# Nanobody replacements against a DUF1659 protein

Target, a DUF1659 domain-containing protein from Bacillaceae: MDIRIEYKLFKNVGGTLIAEKFNRFEVITVRNDLDPNSPEGTDEIKTELAEVIGEPKSNIKLINDYPV

Starting nanobody, numbered sequentially: QVQLQESGGGLVQAGESLRLSCAASGGTSSIKIMGWFRQAPGKEREFVASIGLSDGITYAMDFVKGRFTISRDNSKNTLYLQMNSLKPEDTAVYYCAALLEETMTLRAKFWDYWGQGTQVTVSS

Predicted starting complex, target first:
Amino acid sequence: MDIRIEYKLFKNVGGTLIAEKFNRFEVITVRNDLDPNSPEGTDEIKTELAEVIGEPKSNIKLINDYPV
Amino acid sequence: QVQLQESGGGLVQAGESLRLSCAASGGTSSIKIMGWFRQAPGKEREFVASIGLSDGITYAMDFVKGRFTISRDNSKNTLYLQMNSLKPEDTAVYYCAALLEETMTLRAKFWDYWGQGTQVTVSS
Repeated sequence: MDIRIEYKLFKNVGGTLIAEKFNRFEVITVRNDLDPNSPEGTDEIKTELAEVIGEPKSNIKLINDYPV
Repeated sequence: QVQLQESGGGLVQAGESLRLSCAASGGTSSIKIMGWFRQAPGKEREFVASIGLSDGITYAMDFVKGRFTISRDNSKNTLYLQMNSLKPEDTAVYYCAALLEETMTLRAKFWDYWGQGTQVTVSS
């Protein structure tokens, strides 16, 4: 299934991870039975986002998910 | 049971500084992350900054822009928030929070323990 993820990206600035001012959105494809509110679902979403956008998984913090 | 107690809030003028403290007591060995949230009148509680207790990794929101510095005193289980160059929009109740999970989250409802809050009021 496709889902639209709203997230904060953090960037390393002088040893501190600082959030970008504006939220980011990305549409990703995940398994049909994924629960975005579970620890496993959250981790799978962050893993996919990290690969798609080319950022470390630890820099990504989820805000919301939306149907596509 | 973990207990968190904030102090150091008050009324200041724009451009001034405050230092908030949070003393942690009880079962503090289980805490993985400590952080600060704030809640302005009529708004939801929002993440400000956090520090990982074992790895020292620090997250901060963009609105702090180097004005706020989170730190801790390892020997006393005390978390600090140094707030410089305060602005009226920083007016809020500031909450200390603790997370028993190693992965930081912006969502306040997933944090495990909370202080009672300390009021910070910045006048123009």

All structures and effects on binding are computed, not measured, and reflect how a structure prediction model judges the interface.

## T58A/L106M

Binder T58, in CDR2, touches target T16 and pairs backbones with L17. Binder L106, in CDR3, rests against target K8, F10 and K61. What do alanine and methionine do?

Prediction: The calculation disfavors this mutant. M106 adds target I63, but A58 loses T16, possibly offsetting that gain.

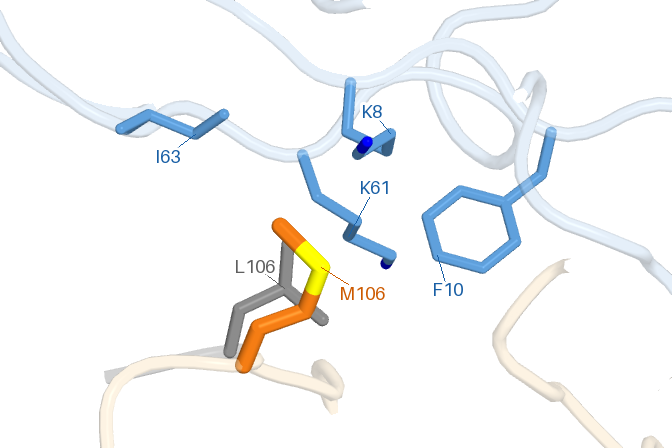
Binder L106M (old side chain gray, new orange) with target K8, F10, K61 and I63 (blue). Dashes in these pictures mark polar contacts in a single prediction; a bond that most other predictions lack is treated as absent in the text.

## T103E/L106T

Binder T103, in CDR3, grazes target K46 and K61. Does an acid suit it, alongside threonine at the K8/F10/K61 patch?

Prediction: The modelled interface deteriorates sharply. E103 forms a salt bridge with target K46, but T106 keeps only F10. Polar threonine may suit the lysines' hydrocarbon stems poorly.

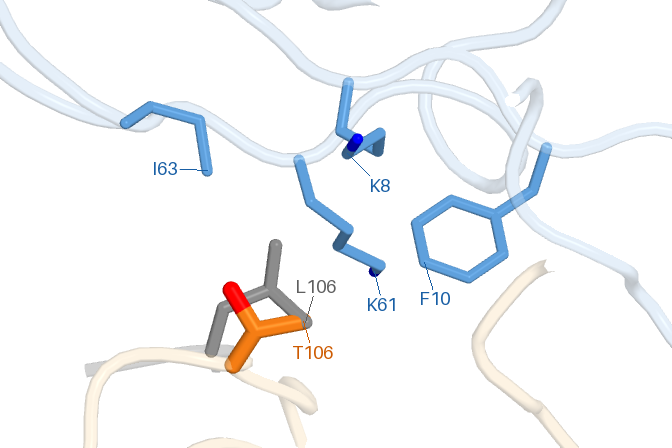
Binder L106T with target K8, F10, K61 and I63.

## T58R/M104F

Binder T58 touches target T16, while CDR3's M104 meets target K61 through packing and a backbone hydrogen bond. How do bulkier residues fare?

Prediction: The pair is disfavored. R58 preserves threonine's contacts, and F104 touches K61 without the hydrogen bond, though neither replacement can be blamed alone.

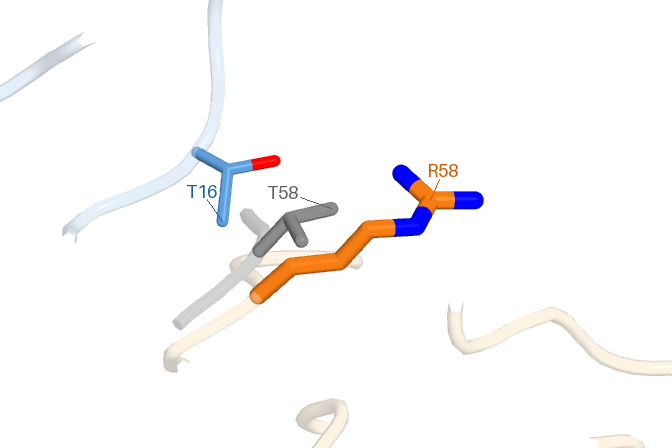
Binder T58R beside target T16.

## T58E/R107S

Binder T58 lies against target T16, and CDR3's R107 brushes target N37, L62 and I63. What follows from glutamate and serine?

Prediction: The modelled interface holds about level. E58 gains a hydrogen bond to T16, while S107 has no lasting contact. Small effects may cancel.

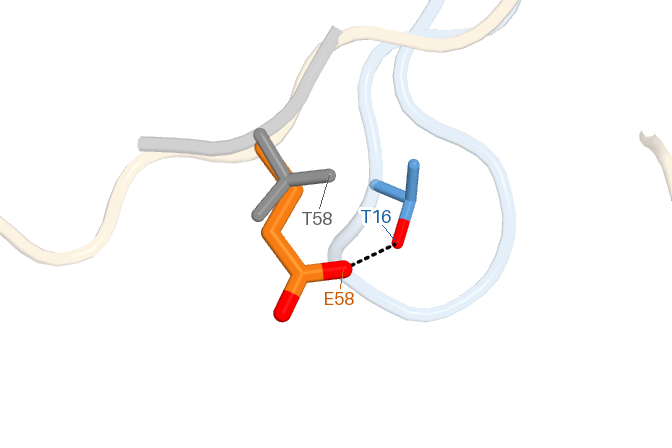
Binder T58E beside target T16.

## M104T/L106V

Binder M104 and L106 share target K61, with L106 also reaching K8 and F10. Can both be shortened?

Prediction: The calculation has no clear preference, so the incumbent stays. T104 retains methionine's contacts and V106 loses K8. Binder R107 perhaps compensates, settling against target L62 and I63 and hydrogen-bonding to the L62 backbone.

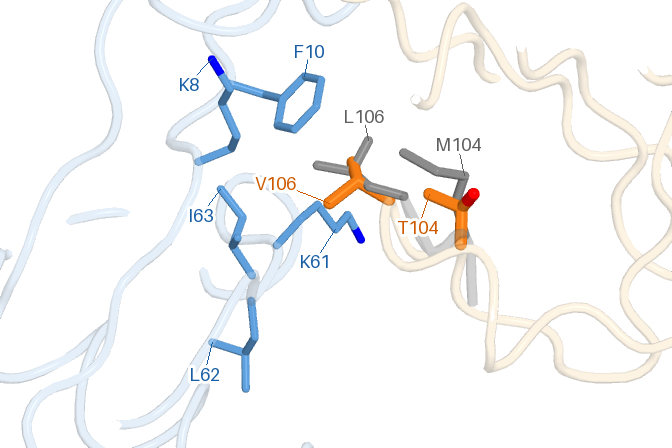
Binder M104T/L106V with target K8, F10, K61, L62 and I63.

## I57S/L106I

Binder I57, in CDR2, skims target L17, and binder L106 covers the K8/F10/K61 patch. What happens with serine and a leucine isomer?

Prediction: This mutant is strongly disfavored and cannot be placed reliably on the target. No contacts are available to explain why.

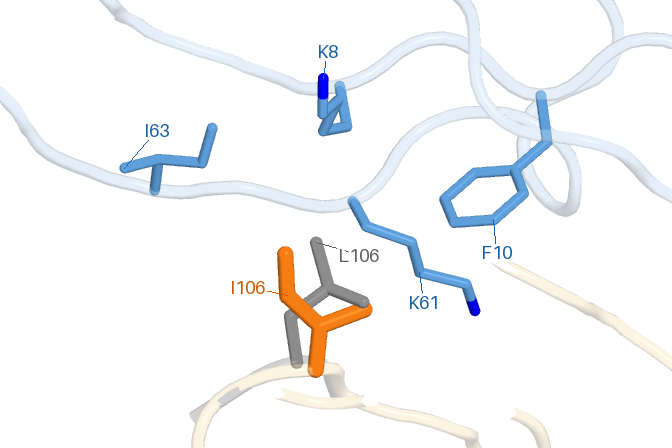
Binder L106I, overlaid on the incumbent's pose, with target K8, F10, K61 and I63.

## K32Q/T103N

Binder K32, in CDR1, has no stable partner, and binder T103 only grazes target K46 and K61. Do two amides matter?

Prediction: The modelled interface improves, and this mutant becomes the incumbent. Neither new residue touches the target consistently, so contacts leave the gain unexplained.

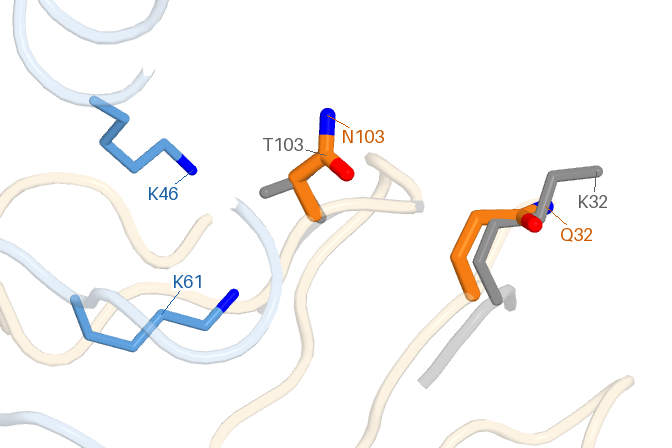
Binder K32Q/T103N with target K46 and K61.

## L106P/K109R

In CDR3, L106 sits against target K8, F10 and K61, and binder K109 hydrogen-bonds to target N37. How do proline and arginine compare?

Prediction: The calculation heavily disfavors them. P106 retains only K61 and R109 scarcely reaches N37, although binder M104 gains target F10. Proline may distort the loop.

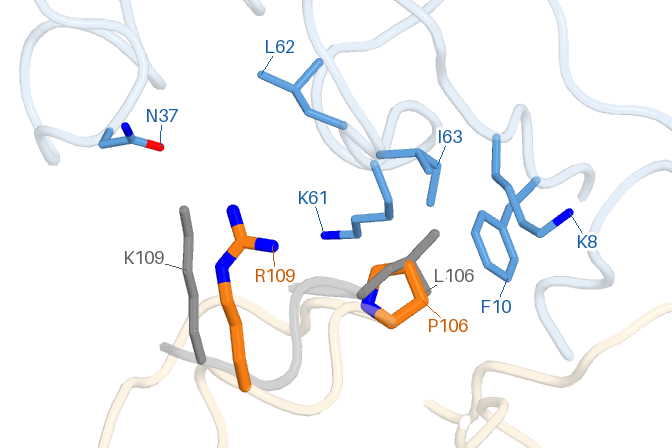
Binder L106P/K109R with target K8, F10, N37 and K61.

## T58V/F110R

In the incumbent, T58 only pairs backbones with target L17, while CDR3's F110 leans on target N37. What do valine and arginine bring?

Prediction: This mutant is favored and becomes the incumbent. V58 adds packing against target T16, and R110 hydrogen-bonds to the N37 backbone. Either valine's extra methyl or arginine's donor groups could be responsible.

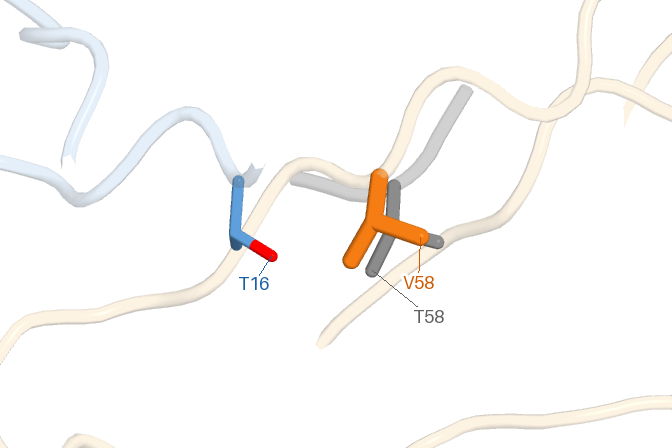
Binder T58V beside target T16.

## V58R/M104F

Binder V58 contacts target T16 and L17, and binder M104 holds target K61. How do arginine and phenylalanine fare in this background?

Prediction: The modelled interface deteriorates greatly. R58 keeps valine's contacts, while F104 gains target F10 but lacks the backbone hydrogen bond to K61. These shifts do not clearly explain so large a decline.

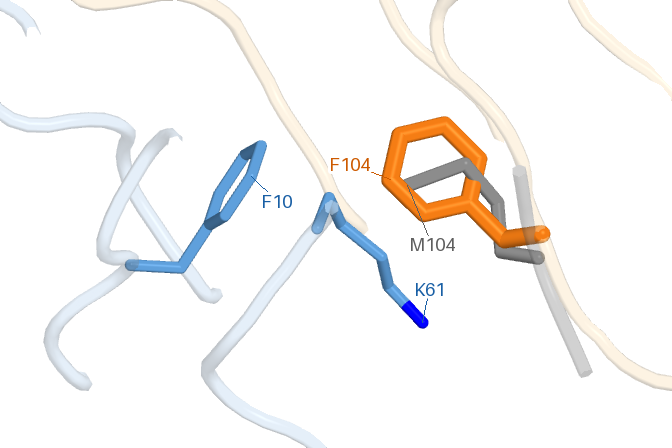
Binder M104F with target F10 and K61.

## S54R/M104F

Binder S54, in CDR2, has no regular contact, whereas binder M104 engages target K61. What if arginine at 54 accompanies the phenylalanine?

Prediction: The combination is strongly disfavored. R54 finds no partner, and F104 touches K61 without the hydrogen bond. Binder R110 also loses its bond to target N37, suggesting a wider CDR3 shift.

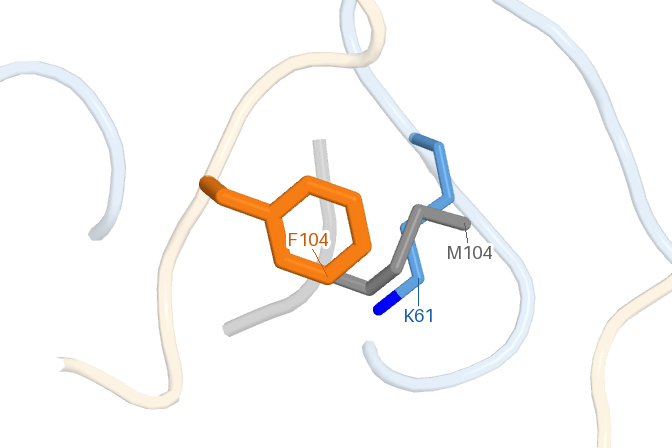
Binder M104F beside target K61, with the incumbent overlaid on the mutant's pose.

## Y59N/R107I

Binder Y59, in CDR2, nestles against target F10, L17 and K61 and hydrogen-bonds to the target's S58 backbone. Binder R107 now bonds to target N37. Can asparagine and isoleucine substitute?

Prediction: The modelled interface deteriorates severely. N59 loses K61 and S58, and I107 merely brushes target L62. Binder M104 and R110 lose hydrogen bonds too, so the disturbance seems to spread.

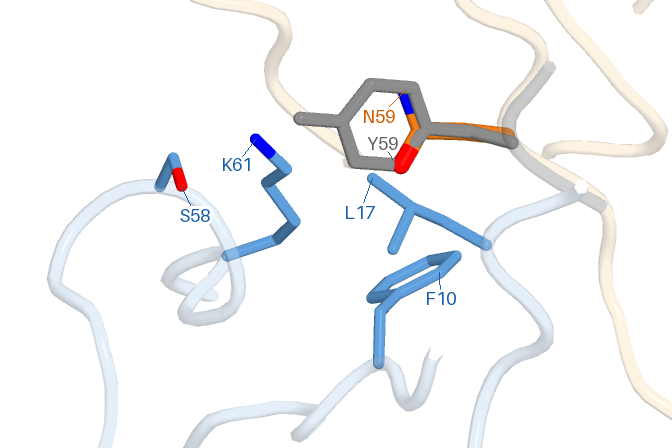
Binder Y59N with target F10, L17, S58 and K61.

## V58I/L106E

Binder V58 meets target T16 and L17, and binder L106 meets target K8, F10 and K61. What about isoleucine at 58 and an acid near the lysines?

Prediction: The calculation disfavors this by a wide margin. I58 keeps valine's contacts, while E106 trades leucine's packing for a K61 salt bridge, probably a poor exchange. Binder F47 and M61 gain contacts and binder D62 leaves target K21, suggesting a shifted fit.

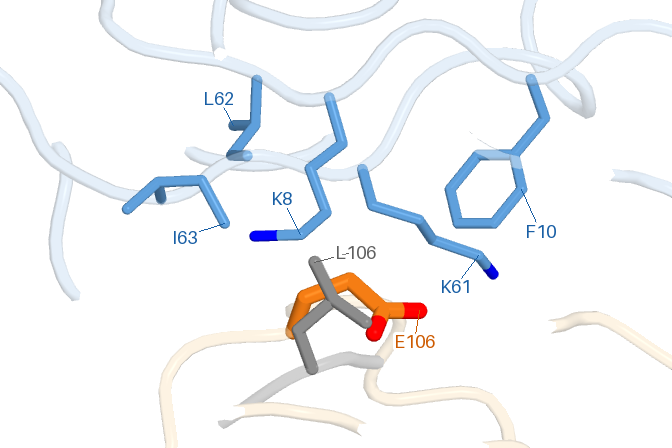
Binder L106E with target K8, F10, K61, L62 and I63.

## I57A/Y59Q

Binder I57 skims target L17, while binder Y59 spans target F10, L17, S58 and K61. How do alanine and glutamine perform?

Prediction: They are heavily disfavored. A57 loses touch and Q59 keeps only F10 and L17, although binder M104 gains F10. Glutamine probably lacks tyrosine's reach and broad face.

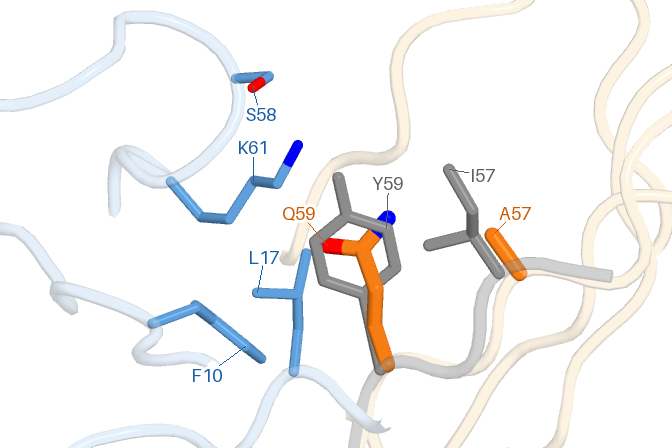
Binder I57A/Y59Q with target F10, L17, S58 and K61.

## Y59M/R110H

Binder Y59 and R110 hydrogen-bond to the target backbone at S58 and N37, respectively. What changes with methionine and histidine?

Prediction: A large deterioration of the modelled interface follows. M59 still covers target F10, L17 and K61 but has no hydroxyl for S58, and H110 disengages. Packing alone may be insufficient.

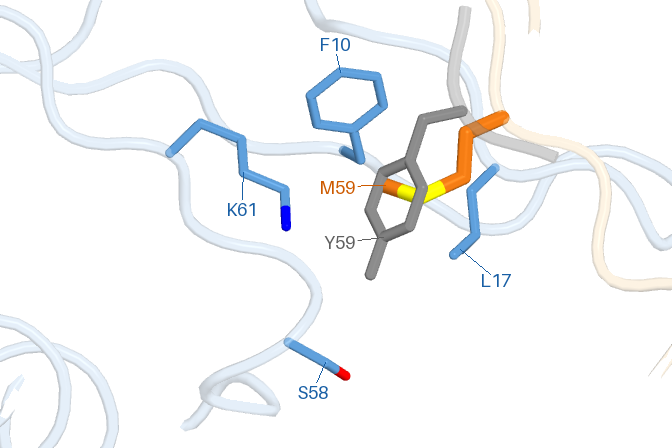
Binder Y59M with target F10, L17, S58 and K61.

## Y59F/L106W

Binder Y59 and L106 both touch target F10 and K61. What comes of removing the former's hydroxyl and enlarging the latter?

Prediction: The calculation strongly disfavors the mutant and finds no dependable placement. Crowding by tryptophan or loss of the bond to target S58 could contribute.

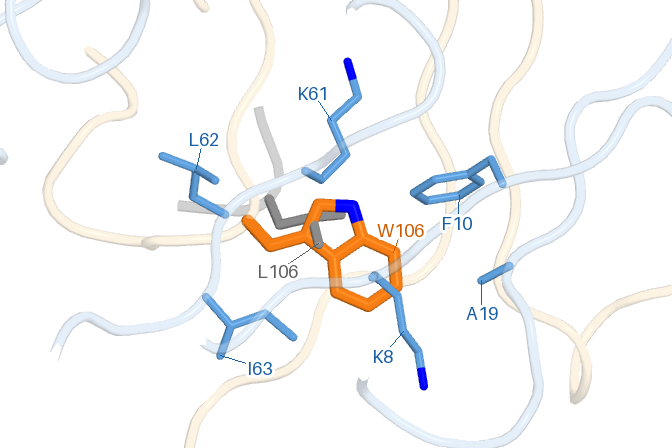
Binder L106W with target K8, F10, A19 and K61.

## M104F/D112N

Binder M104 holds target K61, while CDR3's D112 has no persistent contact. Does phenylalanine pair well with neutralizing that acid?

Prediction: The modelled interface deteriorates markedly. F104 touches target F10 and K61 without the backbone bond, and N112 remains unengaged. Binder R110 loses its bond to target N37, perhaps through loop rearrangement.

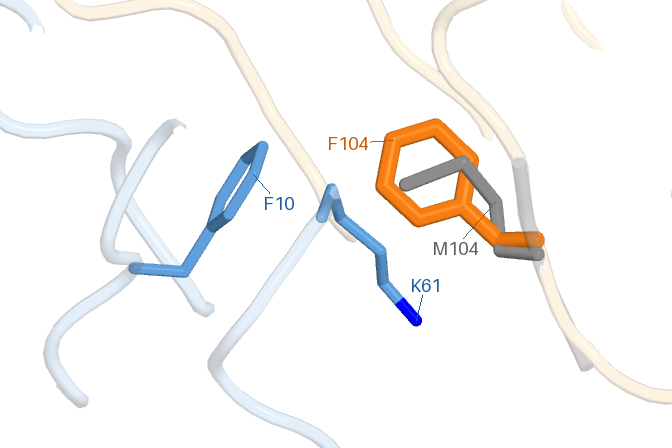
Binder M104F with target F10 and K61.

## V58A/Y59S

Binder V58 and Y59 together contact target F10, T16, L17, S58 and K61. How do smaller neighbors fare?

Prediction: They are disfavored by a large margin, with no trustworthy pose. Trimming both probably removes too much of CDR2's packing surface.

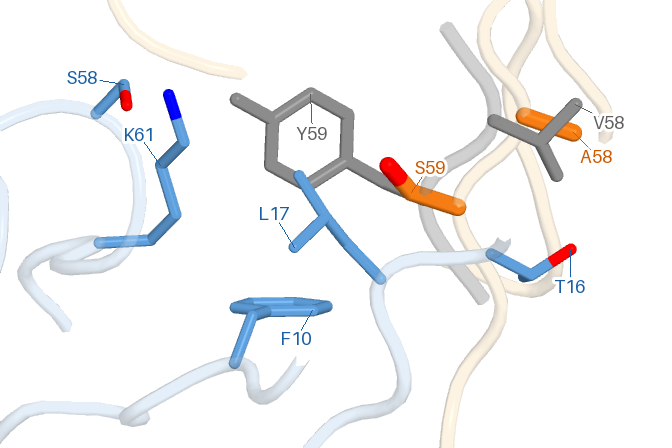
Binder V58A/Y59S, overlaid on the incumbent's pose, with target F10, T16, L17, S58 and K61.

## L99S/M104F

Binder L99, in CDR3, makes no sustained contact, while binder M104 touches and hydrogen-bonds to target K61. What results from serine with phenylalanine?

Prediction: The modelled interface improves, making this the incumbent. S99 stays off the target, and F104 touches K61 without the hydrogen bond, which is evidently dispensable here. Binder M61 gains target K8, binder E101 reaches target P39, and binder N103 hydrogen-bonds to target K46. Since M104F is disfavored with its other partners, serine may let CDR3 settle differently, though L99S is never tested alone.

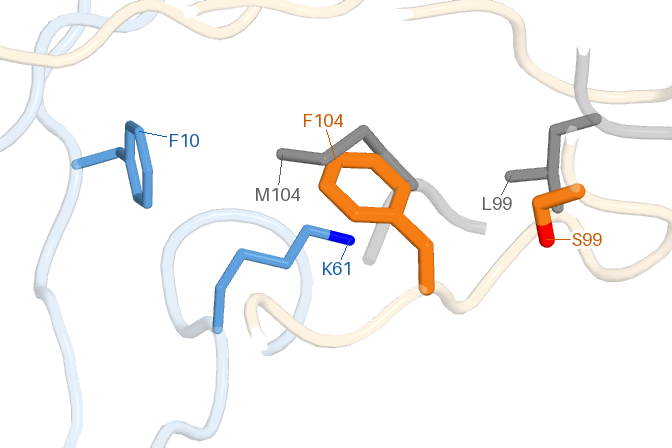
Binder L99S/M104F with target F10 and K61.

## K32Q/T58V/L99S/T103N/M104F/F110R

The calculation favors this design most, far above the starting nanobody: QVQLQESGGGLVQAGESLRLSCAASGGTSSIQIMGWFRQAPGKEREFVASIGLSDGIVYAMDFVKGRFTISRDNSKNTLYLQMNSLKPEDTAVYYCAASLEENFTLRAKRWDYWGQGTQVTVSS

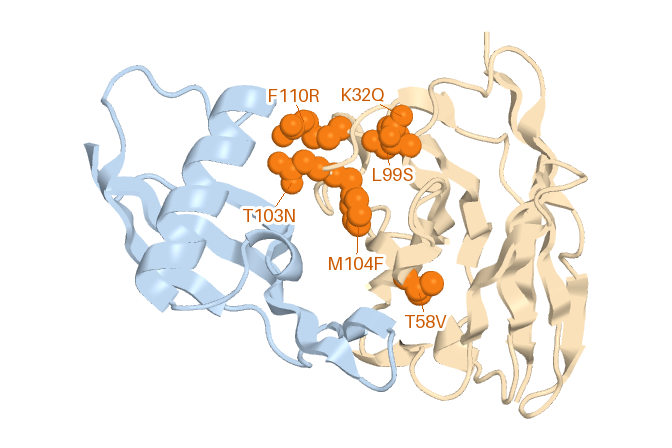
The whole complex, with target pale blue, binder pale orange and replaced side chains as orange spheres.

## What this target wants

The predictions favor a binder whose V58 and framework A60 pair backbones with the target strand carrying L17 and A19. Valine suits position 58 beside target T16, although glutamate appears tolerated.

Binder Y59 and L106 appear to carry the central packing around target F10 and K61. Position 59 prefers tyrosine, with a ring for packing and a hydroxyl for target S58. Position 106 prefers a medium nonpolar side chain: leucine, with only valine breaking even, alongside M104T.

At the edges, the favored design uses hydrogen-bonding side chains: binder N103 to target K46, R107 to target N37, and R110, now, to target T42. Methionine or threonine serves at binder position 104, while phenylalanine is favored only with L99S.

The calculations argue against replacing binder Y59, putting polar residues, proline or tryptophan at 106, or trading packing for salt bridges. Both mutants that shrink binder I57 also fare poorly. Because every mutant carries two replacements, these single-position preferences remain inferences.